Antibody Fv design against a MoaD/ThiS family protein from Pseudomonadota

Target sequence: MNDATATDNNVTISIRLFGAFRQFGDDSTVTVTLPGNAQVRDVREALKAHYAGDDNALALLKASAFATDQAVLDDDDSLPEGEPLSILPPVCGG

Starting Fv, with heavy (H:) and light (L:) chains each numbered sequentially: VH: EVQLQQSGAEVVRSGASVKLSCTASGFSIDVASTHWVKQRPEKGLEWIGWIFPGVNPDYVPKFQGKATMTADTSSNTAYLQLSSLTSEDTAVYYCNAYQYDQDGYENYWGQGTLVTVSA VL: DIVMTQSQKFMSTSVGDRVSITCKASQNIFFMLAWYQQKPGQSPKLMIYSASRRATGVPDRFTGSGSGTDFTLTISNMQSEDLADYFCQQSFGDPYTFGAGTKLELK

Folding the sequences together gives this model.
Amino acid sequence: MNDATATDNNVTISIRLFGAFRQFGDDSTVTVTLPGNAQVRDVREALKAHYAGDDNALALLKASAFATDQAVLDDDDSLPEGEPLSILPPVCGG
Amino acid sequence: EVQLQQSGAEVVRSGASVKLSCTASGFSIDVASTHWVKQRPEKGLEWIGWIFPGVNPDYVPKFQGKATMTADTSSNTAYLQLSSLTSEDTAVYYCNAYQYDQDGYENYWGQGTLVTVSA
Amino acid sequence: DIVMTQSQKFMSTSVGDRVSITCKASQNIFFMLAWYQQKPGQSPKLMIYSASRRATGVPDRFTGSGSGTDFTLTISNMQSEDLADYFCQQSFGDPYTFGAGTKLELK
């Protein structure tokens, strides 16, 4: 994939929505565009823009974690390469 | 410091309703999910559902229509209402809360509320 | 529903032993597995989340391992206060489900 398709150092990231996040729209994923050196925290900020005006979605987003199929990620982690990214509501078991 | 305090034991008649409470101290329920769990000695733990304020509650199908979860952030209290009670509803009911922060997940349990359904 | 199977309902053990409790999921749940401890008359207590991460205040002798469908809770140097029921729970699929539990007993 050419992450900087328009000559910017930007990448397009698809986030799979789990659980209650599916209540805020019909989509099972959300796509955001971020700088190529983005961290997980930058995905959270981009999703804040995506859910702008929906205080309930914003509150849930703040309480939620990002994960790959292998592990929960911290906000300081680099975005995974070649792996799906998911947002997980605060549920038992992580 | 952190607690979930549940309301006291209930003895209620078959066919009636009961509303259980779960009050948080040391954290706000508006940044946590609150889960309700039913426990009977021979049936183990059964997840009823969870609620996050402002989001539609998520119920296990067998508890839809039986259980109603609500939350009141101003009193920092979550509620579980059980309707049309039968002897199968006699159990201990726990609330528990999950909170994600930079140190990972934190999980707190209430002490449980015994509901006894009489004929 | 995803079925969580703990094949041993009871395990006999002694103080100082290394004990391994297993949990098998009926389908891939990746790392989304928690372990709870429950003593008689008490509420459950989270011991391990995300398959292998210890909850706050849980002693180092508790270790979670596994991914996919096969998970293990290991207690090294078992102590008398560790005698309890242990339950696994998955949080990958709705509804979230618990194993039936494994009770540790003294020999």

All structures and binding outcomes here come from computational prediction, not measurement.

With tryptophan in place of L:Phe92, predicted affinity holds steady. The phenylalanine, in CDR-L3, only grazes target Phe18. The larger indole packs against it, but with no evident benefit, so the starting design remains the baseline.

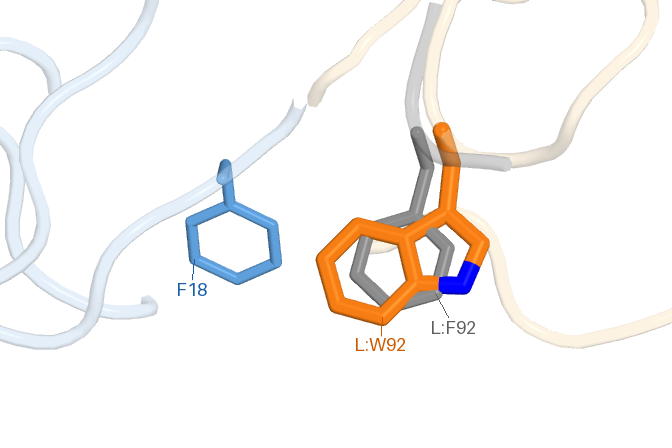
Tryptophan in place of L:Phe92 near Phe18, with the old side chain gray, the new one orange and target residues blue. In every panel, a dashed line is a polar contact in that particular model; the description keeps to bonds found in a majority of the models.

If tyrosine goes in place of L:Phe92, the mutant is predicted to match the baseline and is not kept. Tyrosine skims target Phe18 just as phenylalanine does, suggesting a peripheral position where the choice of aromatic ring matters little.

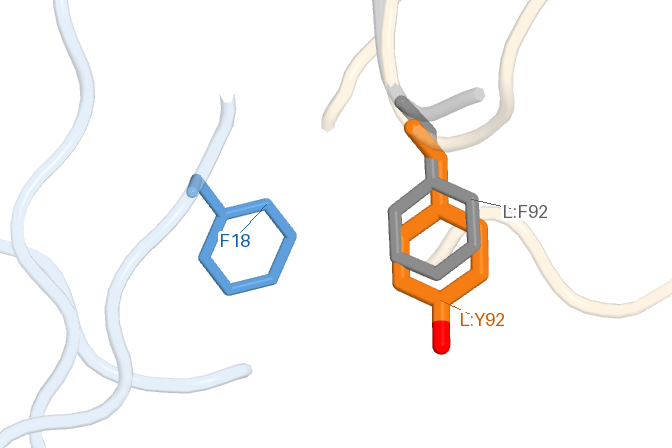
Tyrosine in place of L:Phe92, with target Phe18.

The mutant with phenylalanine in place of H:Gly54 and valine in place of L:Phe31 looks like a worse binder in the prediction, and is dropped. In the baseline, the backbone of H:Gly54 in CDR-H2 hydrogen-bonds to target Asn56, and L:Phe31 in CDR-L1 lies across target Ala67 and the loop from Asp69 to Val72. The mutant cannot be placed reliably, so its contacts are unknown. Added bulk at the glycine or loss of the broad ring could be responsible.

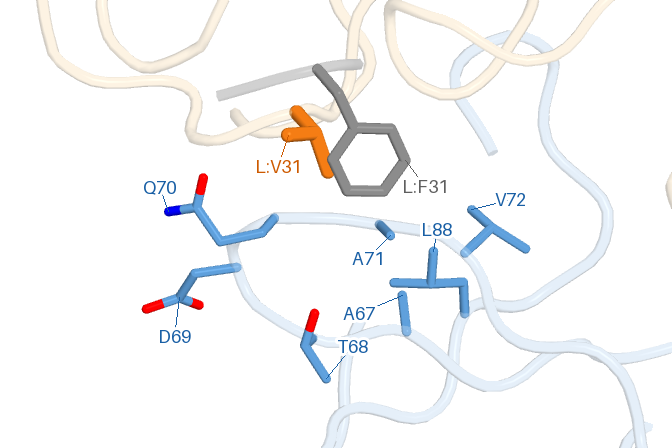
Valine in place of L:Phe31, with target Ala67 through Val72 and Leu88.

With leucine in place of H:Gly54 and tryptophan in place of H:Tyr100, computed affinity stays level and the baseline stands. In CDR-H3, the tryptophan extends the tyrosine's packing on target Ser64 and Ala65 to Ala63, Val72 and Leu73. The leucine rests against target Asn56 but lacks the glycine's hydrogen bond. New hydrogen bonds form elsewhere, while H:Asn56 stops packing on target Gln23 and L:Met32 on target Leu88. Gains and losses may cancel.

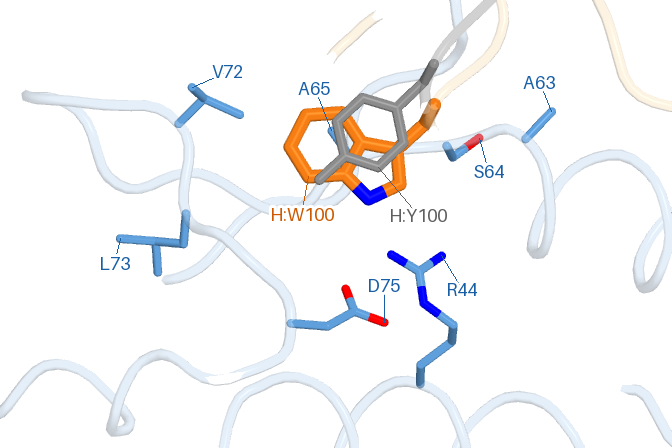
Tryptophan in place of H:Tyr100, with target Arg44, Ala63 to Ala65, Val72, Leu73 and Asp75.

Putting methionine in place of H:Tyr98 is expected only to equal the baseline, which is retained. This CDR-H3 residue packs on Val91 and Cys92 in the target's C-terminal tail, and the flexible methionine also reaches Pro90. H:His35 and L:Ala34 pick up tail contacts too, to no net effect. The aromatic ring appears dispensable.

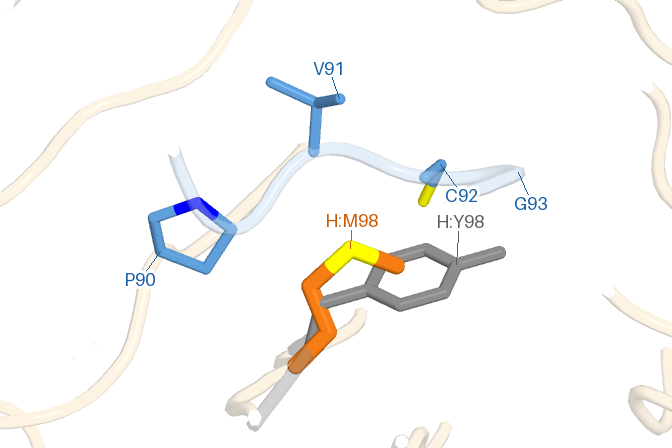
Methionine in place of H:Tyr98, with target Pro90 to Gly93.

The mutant with tryptophan in place of H:Tyr100 alone looks like a better binder in the model, and becomes the baseline. The indole keeps target Ser64 and Ala65 and spreads onto Val72 and Leu73, nonpolar residues that suit a larger ring, while the backbone hydrogen-bonds to that of Ala63. H:His35 and H:Gln102 gain hydrogen bonds to the target backbone at Pro90 and Asp75 respectively, and H:Asp103 packs on target Asp74. This implies that H:Leu54 was offsetting the tryptophan's benefit earlier.

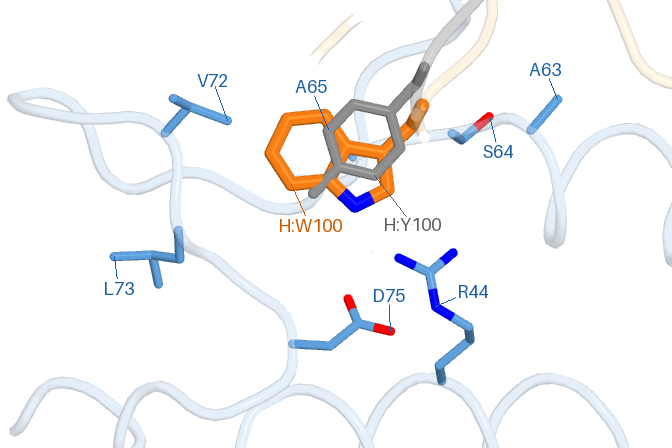
Tryptophan in place of H:Tyr100, with target Arg44, Ala63 to Ala65, Val72, Leu73 and Asp75.

With glutamine in place of H:Asp30 and glycine in place of H:Phe52, predicted affinity falls sharply, and the mutant is discarded. No reliable complex emerges. H:Asp30 hardly meets target Ala59, whereas H:Phe52 in CDR-H2 covers a hydrophobic patch of target Ala59, Leu60, Ala63 and Pro90. Removing that ring is the likelier cause, though neither mutation is tested alone.

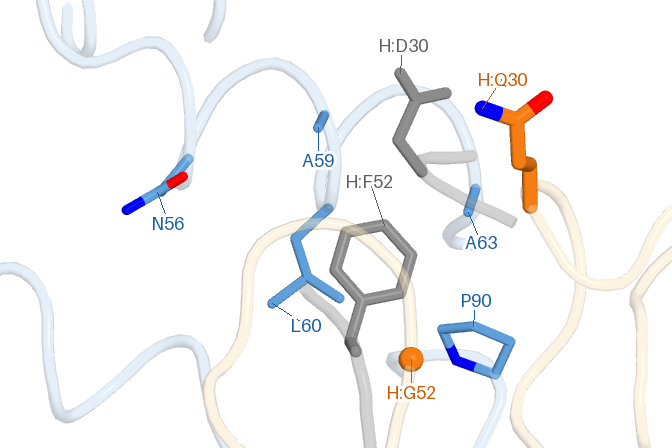
Glycine in place of H:Phe52 and glutamine in place of H:Asp30, with target Asn56, Ala59, Leu60, Ala63 and Pro90.

If glycine goes in place of H:Gln102 and glutamate in place of L:Asp94, the mutant is predicted to outperform the baseline, and both are carried forward. The hydrogen bond from position H:102 to target Asp75 joins backbone to backbone, so it survives loss of the side chain, and H:Trp100 now also bonds to Asp75. Neither acid at L:94 holds a lasting target contact. Glycine may let CDR-H3 settle more comfortably, but the gain belongs to the pair.

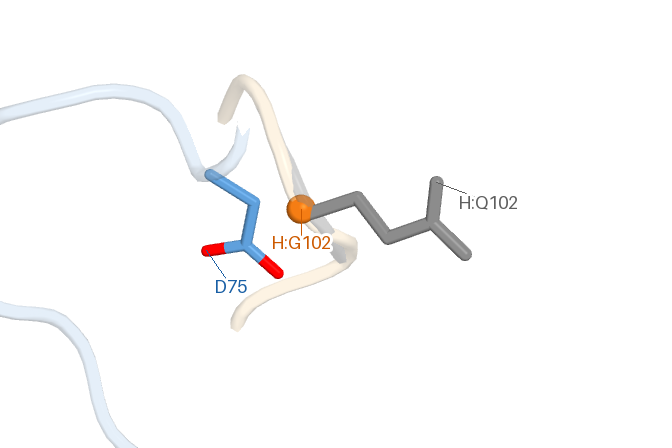
Glycine in place of H:Gln102, with target Asp75.

The mutant with aspartate in place of H:Val31 and threonine in place of H:Tyr98 is modelled as a better binder and takes over as the baseline. The valine in CDR-H1 only brushes target Ala63; the aspartate also comes near the positively charged Lys62. Threonine preserves the packing that the baseline tyrosine has on target Pro90, Val91 and Cys92, while H:His35 and L:Tyr36 gain hydrogen bonds to the backbone of Cys92 and Gly93 respectively. A compact residue may let the tail sit deeper, and the charge match may also help.

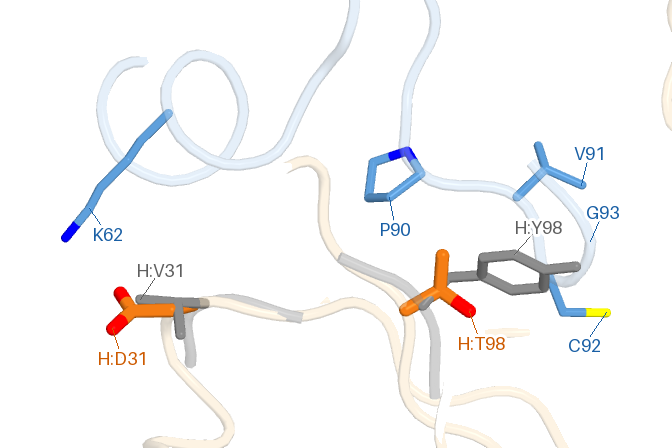
Threonine in place of H:Tyr98 and aspartate in place of H:Val31, with target Lys62 and Pro90 to Gly93.

With serine in place of H:Gly102, threonine in place of H:Tyr105 and tyrosine in place of L:Ala34, computed affinity drops steeply, so the baseline is unchanged. The serine loses the bond to target Asp75. The threonine still packs on target Gly94 and adds a backbone-directed hydrogen bond there. L:Tyr34 meets Gly94, whereas the alanine lay against Gly93. H:Trp100 gains contacts from target Leu88 to Pro90, but H:His35 loses its bonds to Pro90 and Cys92. The bulky tyrosine may displace the tail, although the mutations cannot be separated.

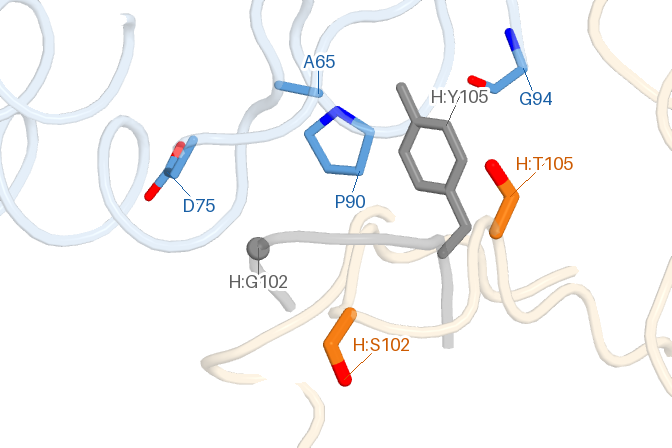
Threonine in place of H:Tyr105 and serine in place of H:Gly102, with target Ala65, Asp75, Pro90 and Gly94.

Putting leucine in place of H:Pro53 and isoleucine in place of H:Glu106 is expected to match the baseline, and neither is kept. Proline and leucine alike only skim target Asn56, and H:106 has no persistent contact either way. The added hydrophobic surface seems to find little to cover.

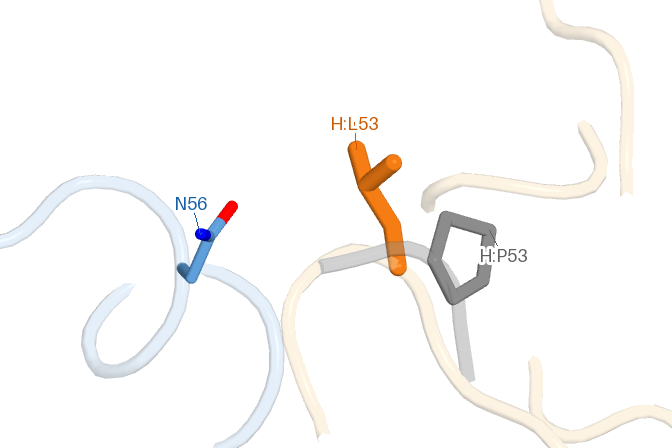
Leucine in place of H:Pro53, with target Asn56.

The mutant with leucine in place of H:Gly54 and tryptophan in place of L:Phe92 looks like a weaker binder in the prediction and is set aside. The leucine packs on target Asn56 and hydrogen-bonds to it through its backbone, where the baseline glycine only grazes it. The tryptophan again reaches target Phe18, and H:Trp50 gains target Leu60, but H:His35 loses its bond to Cys92. Because L:Trp92 was neutral earlier, suspicion falls on the leucine, which may shift the fit around the tail.

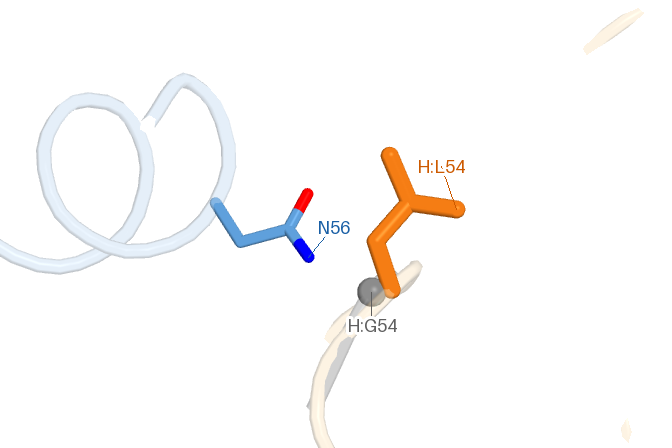
Leucine in place of H:Gly54, with target Asn56.

With glycine in place of H:Trp100 and tyrosine in place of L:Arg53, predicted affinity goes down by a large margin, and the baseline stays. Glycine retains the backbone bond to target Ala63 but gives up all the indole's packing and the bond to Asp75. In CDR-L2, the arginine packs on target Val72, hydrogen-bonds to its backbone and forms a salt bridge with Asp74; the uncharged tyrosine merely brushes Ala71 and Val72. H:His35 also lets go of Cys92. Both mutations plausibly contribute.

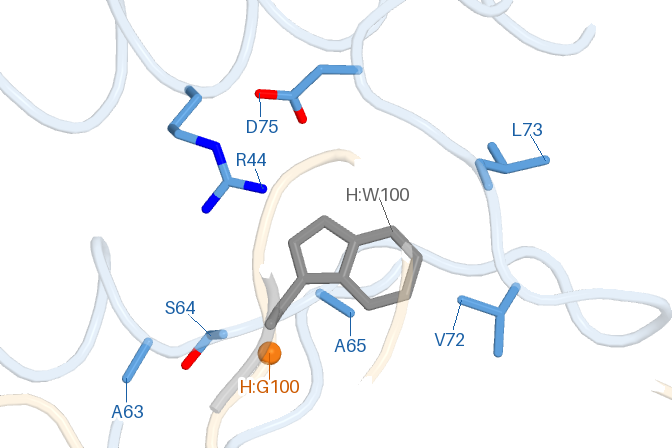
Glycine in place of H:Trp100, with target Arg44, Ala63 to Ala65, Val72, Leu73 and Asp75.

If serine goes in place of H:Asp30 and phenylalanine in place of H:Asn107, the mutant is computed to tie with the baseline and is not adopted. Serine stays as marginal to target Ala59 as aspartate. The phenylalanine packs on target Gly93 and Gly94, where the asparagine only skirted Cys92 and Gly93. Packing also grows elsewhere, but L:Tyr36 loses its hydrogen bond to Gly93, perhaps an even trade.

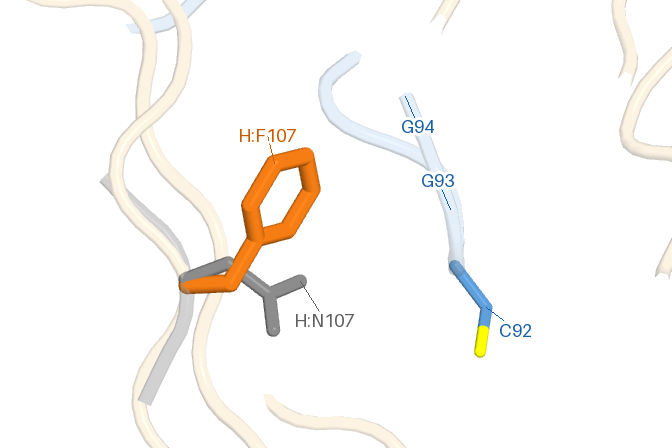
Phenylalanine in place of H:Asn107, with target Cys92 to Gly94.

The mutant with leucine in place of H:Val55, tyrosine in place of H:Gln99 and leucine in place of H:Tyr105 looks like a better binder in the model, and all three are kept. H:Leu55 extends the valine's contact with target Phe24 to Asn56 and Leu60. H:Tyr99 packs on target Ala63, which the glutamine scarcely reached, and H:Leu105 maintains the contact with Gly94. H:Trp100 swaps its bond to Asp75 for one to the Pro89 backbone, and L:Tyr36 releases Gly93. Fuller hydrophobic coverage of the target's helices may explain the gain, though no mutation is isolated.

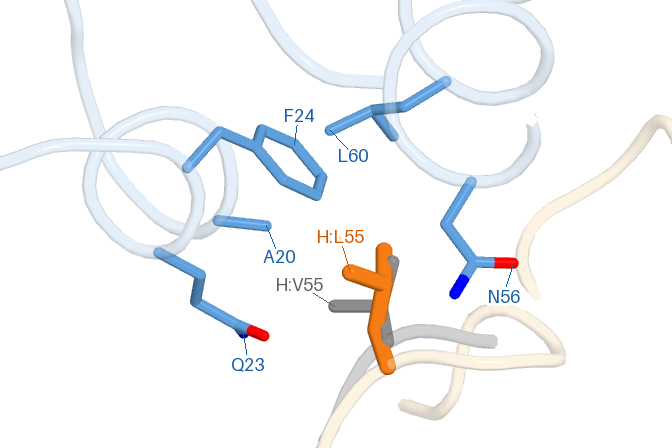
Leucine in place of H:Val55, with target Ala20, Gln23, Phe24, Asn56 and Leu60.

This last mutant is the best overall, with a confidently modelled interface and far better predicted binding than the starting design. It carries H:Asp31, H:Leu55, H:Thr98, H:Tyr99, H:Trp100, H:Gly102, H:Leu105 and L:Glu94.

Final sequence: VH: EVQLQQSGAEVVRSGASVKLSCTASGFSIDDASTHWVKQRPEKGLEWIGWIFPGLNPDYVPKFQGKATMTADTSSNTAYLQLSSLTSEDTAVYYCNATYWDGDGLENYWGQGTLVTVSA VL: DIVMTQSQKFMSTSVGDRVSITCKASQNIFFMLAWYQQKPGQSPKLMIYSASRRATGVPDRFTGSGSGTDFTLTISNMQSEDLADYFCQQSFGEPYTFGAGTKLELK

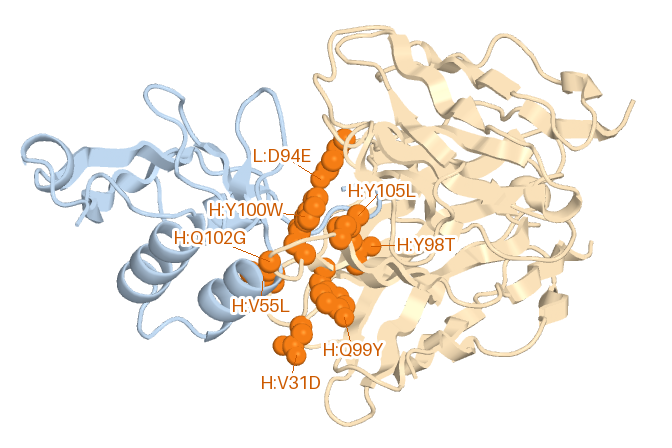
The final complex, with the target pale blue, the binder pale orange and side chains that differ from the start as orange spheres.

The predictions favor a binder that holds the target's tail, Pro90 to Gly94, with hydrogen bonds to its backbone from H:Ser33, H:His35, H:Asn107 and L:Tyr36, and with compact residues at H:98 and L:34. Around it they favor broad hydrophobic side chains: H:Phe52 and H:Leu55 on the patch around target Leu60, L:Phe31 on the Asp69 to Val72 loop, and H:Trp100 across Ala63 to Ala65 and Val72, the only gain traced to a single mutation. The final model also pairs opposite charges, L:Arg53 with target Asp74 and H:Asp31 with target Lys62, and keeps glycine at H:54 and H:102.

The changes to avoid, judging mostly from combined mutants, are shrinking the aromatic anchors, removing L:Arg53, adding bulk at H:54 or L:34, and disturbing the hold of H:His35 on Cys92. Extra packing at the margins, as on target Phe18, brings no predicted gain.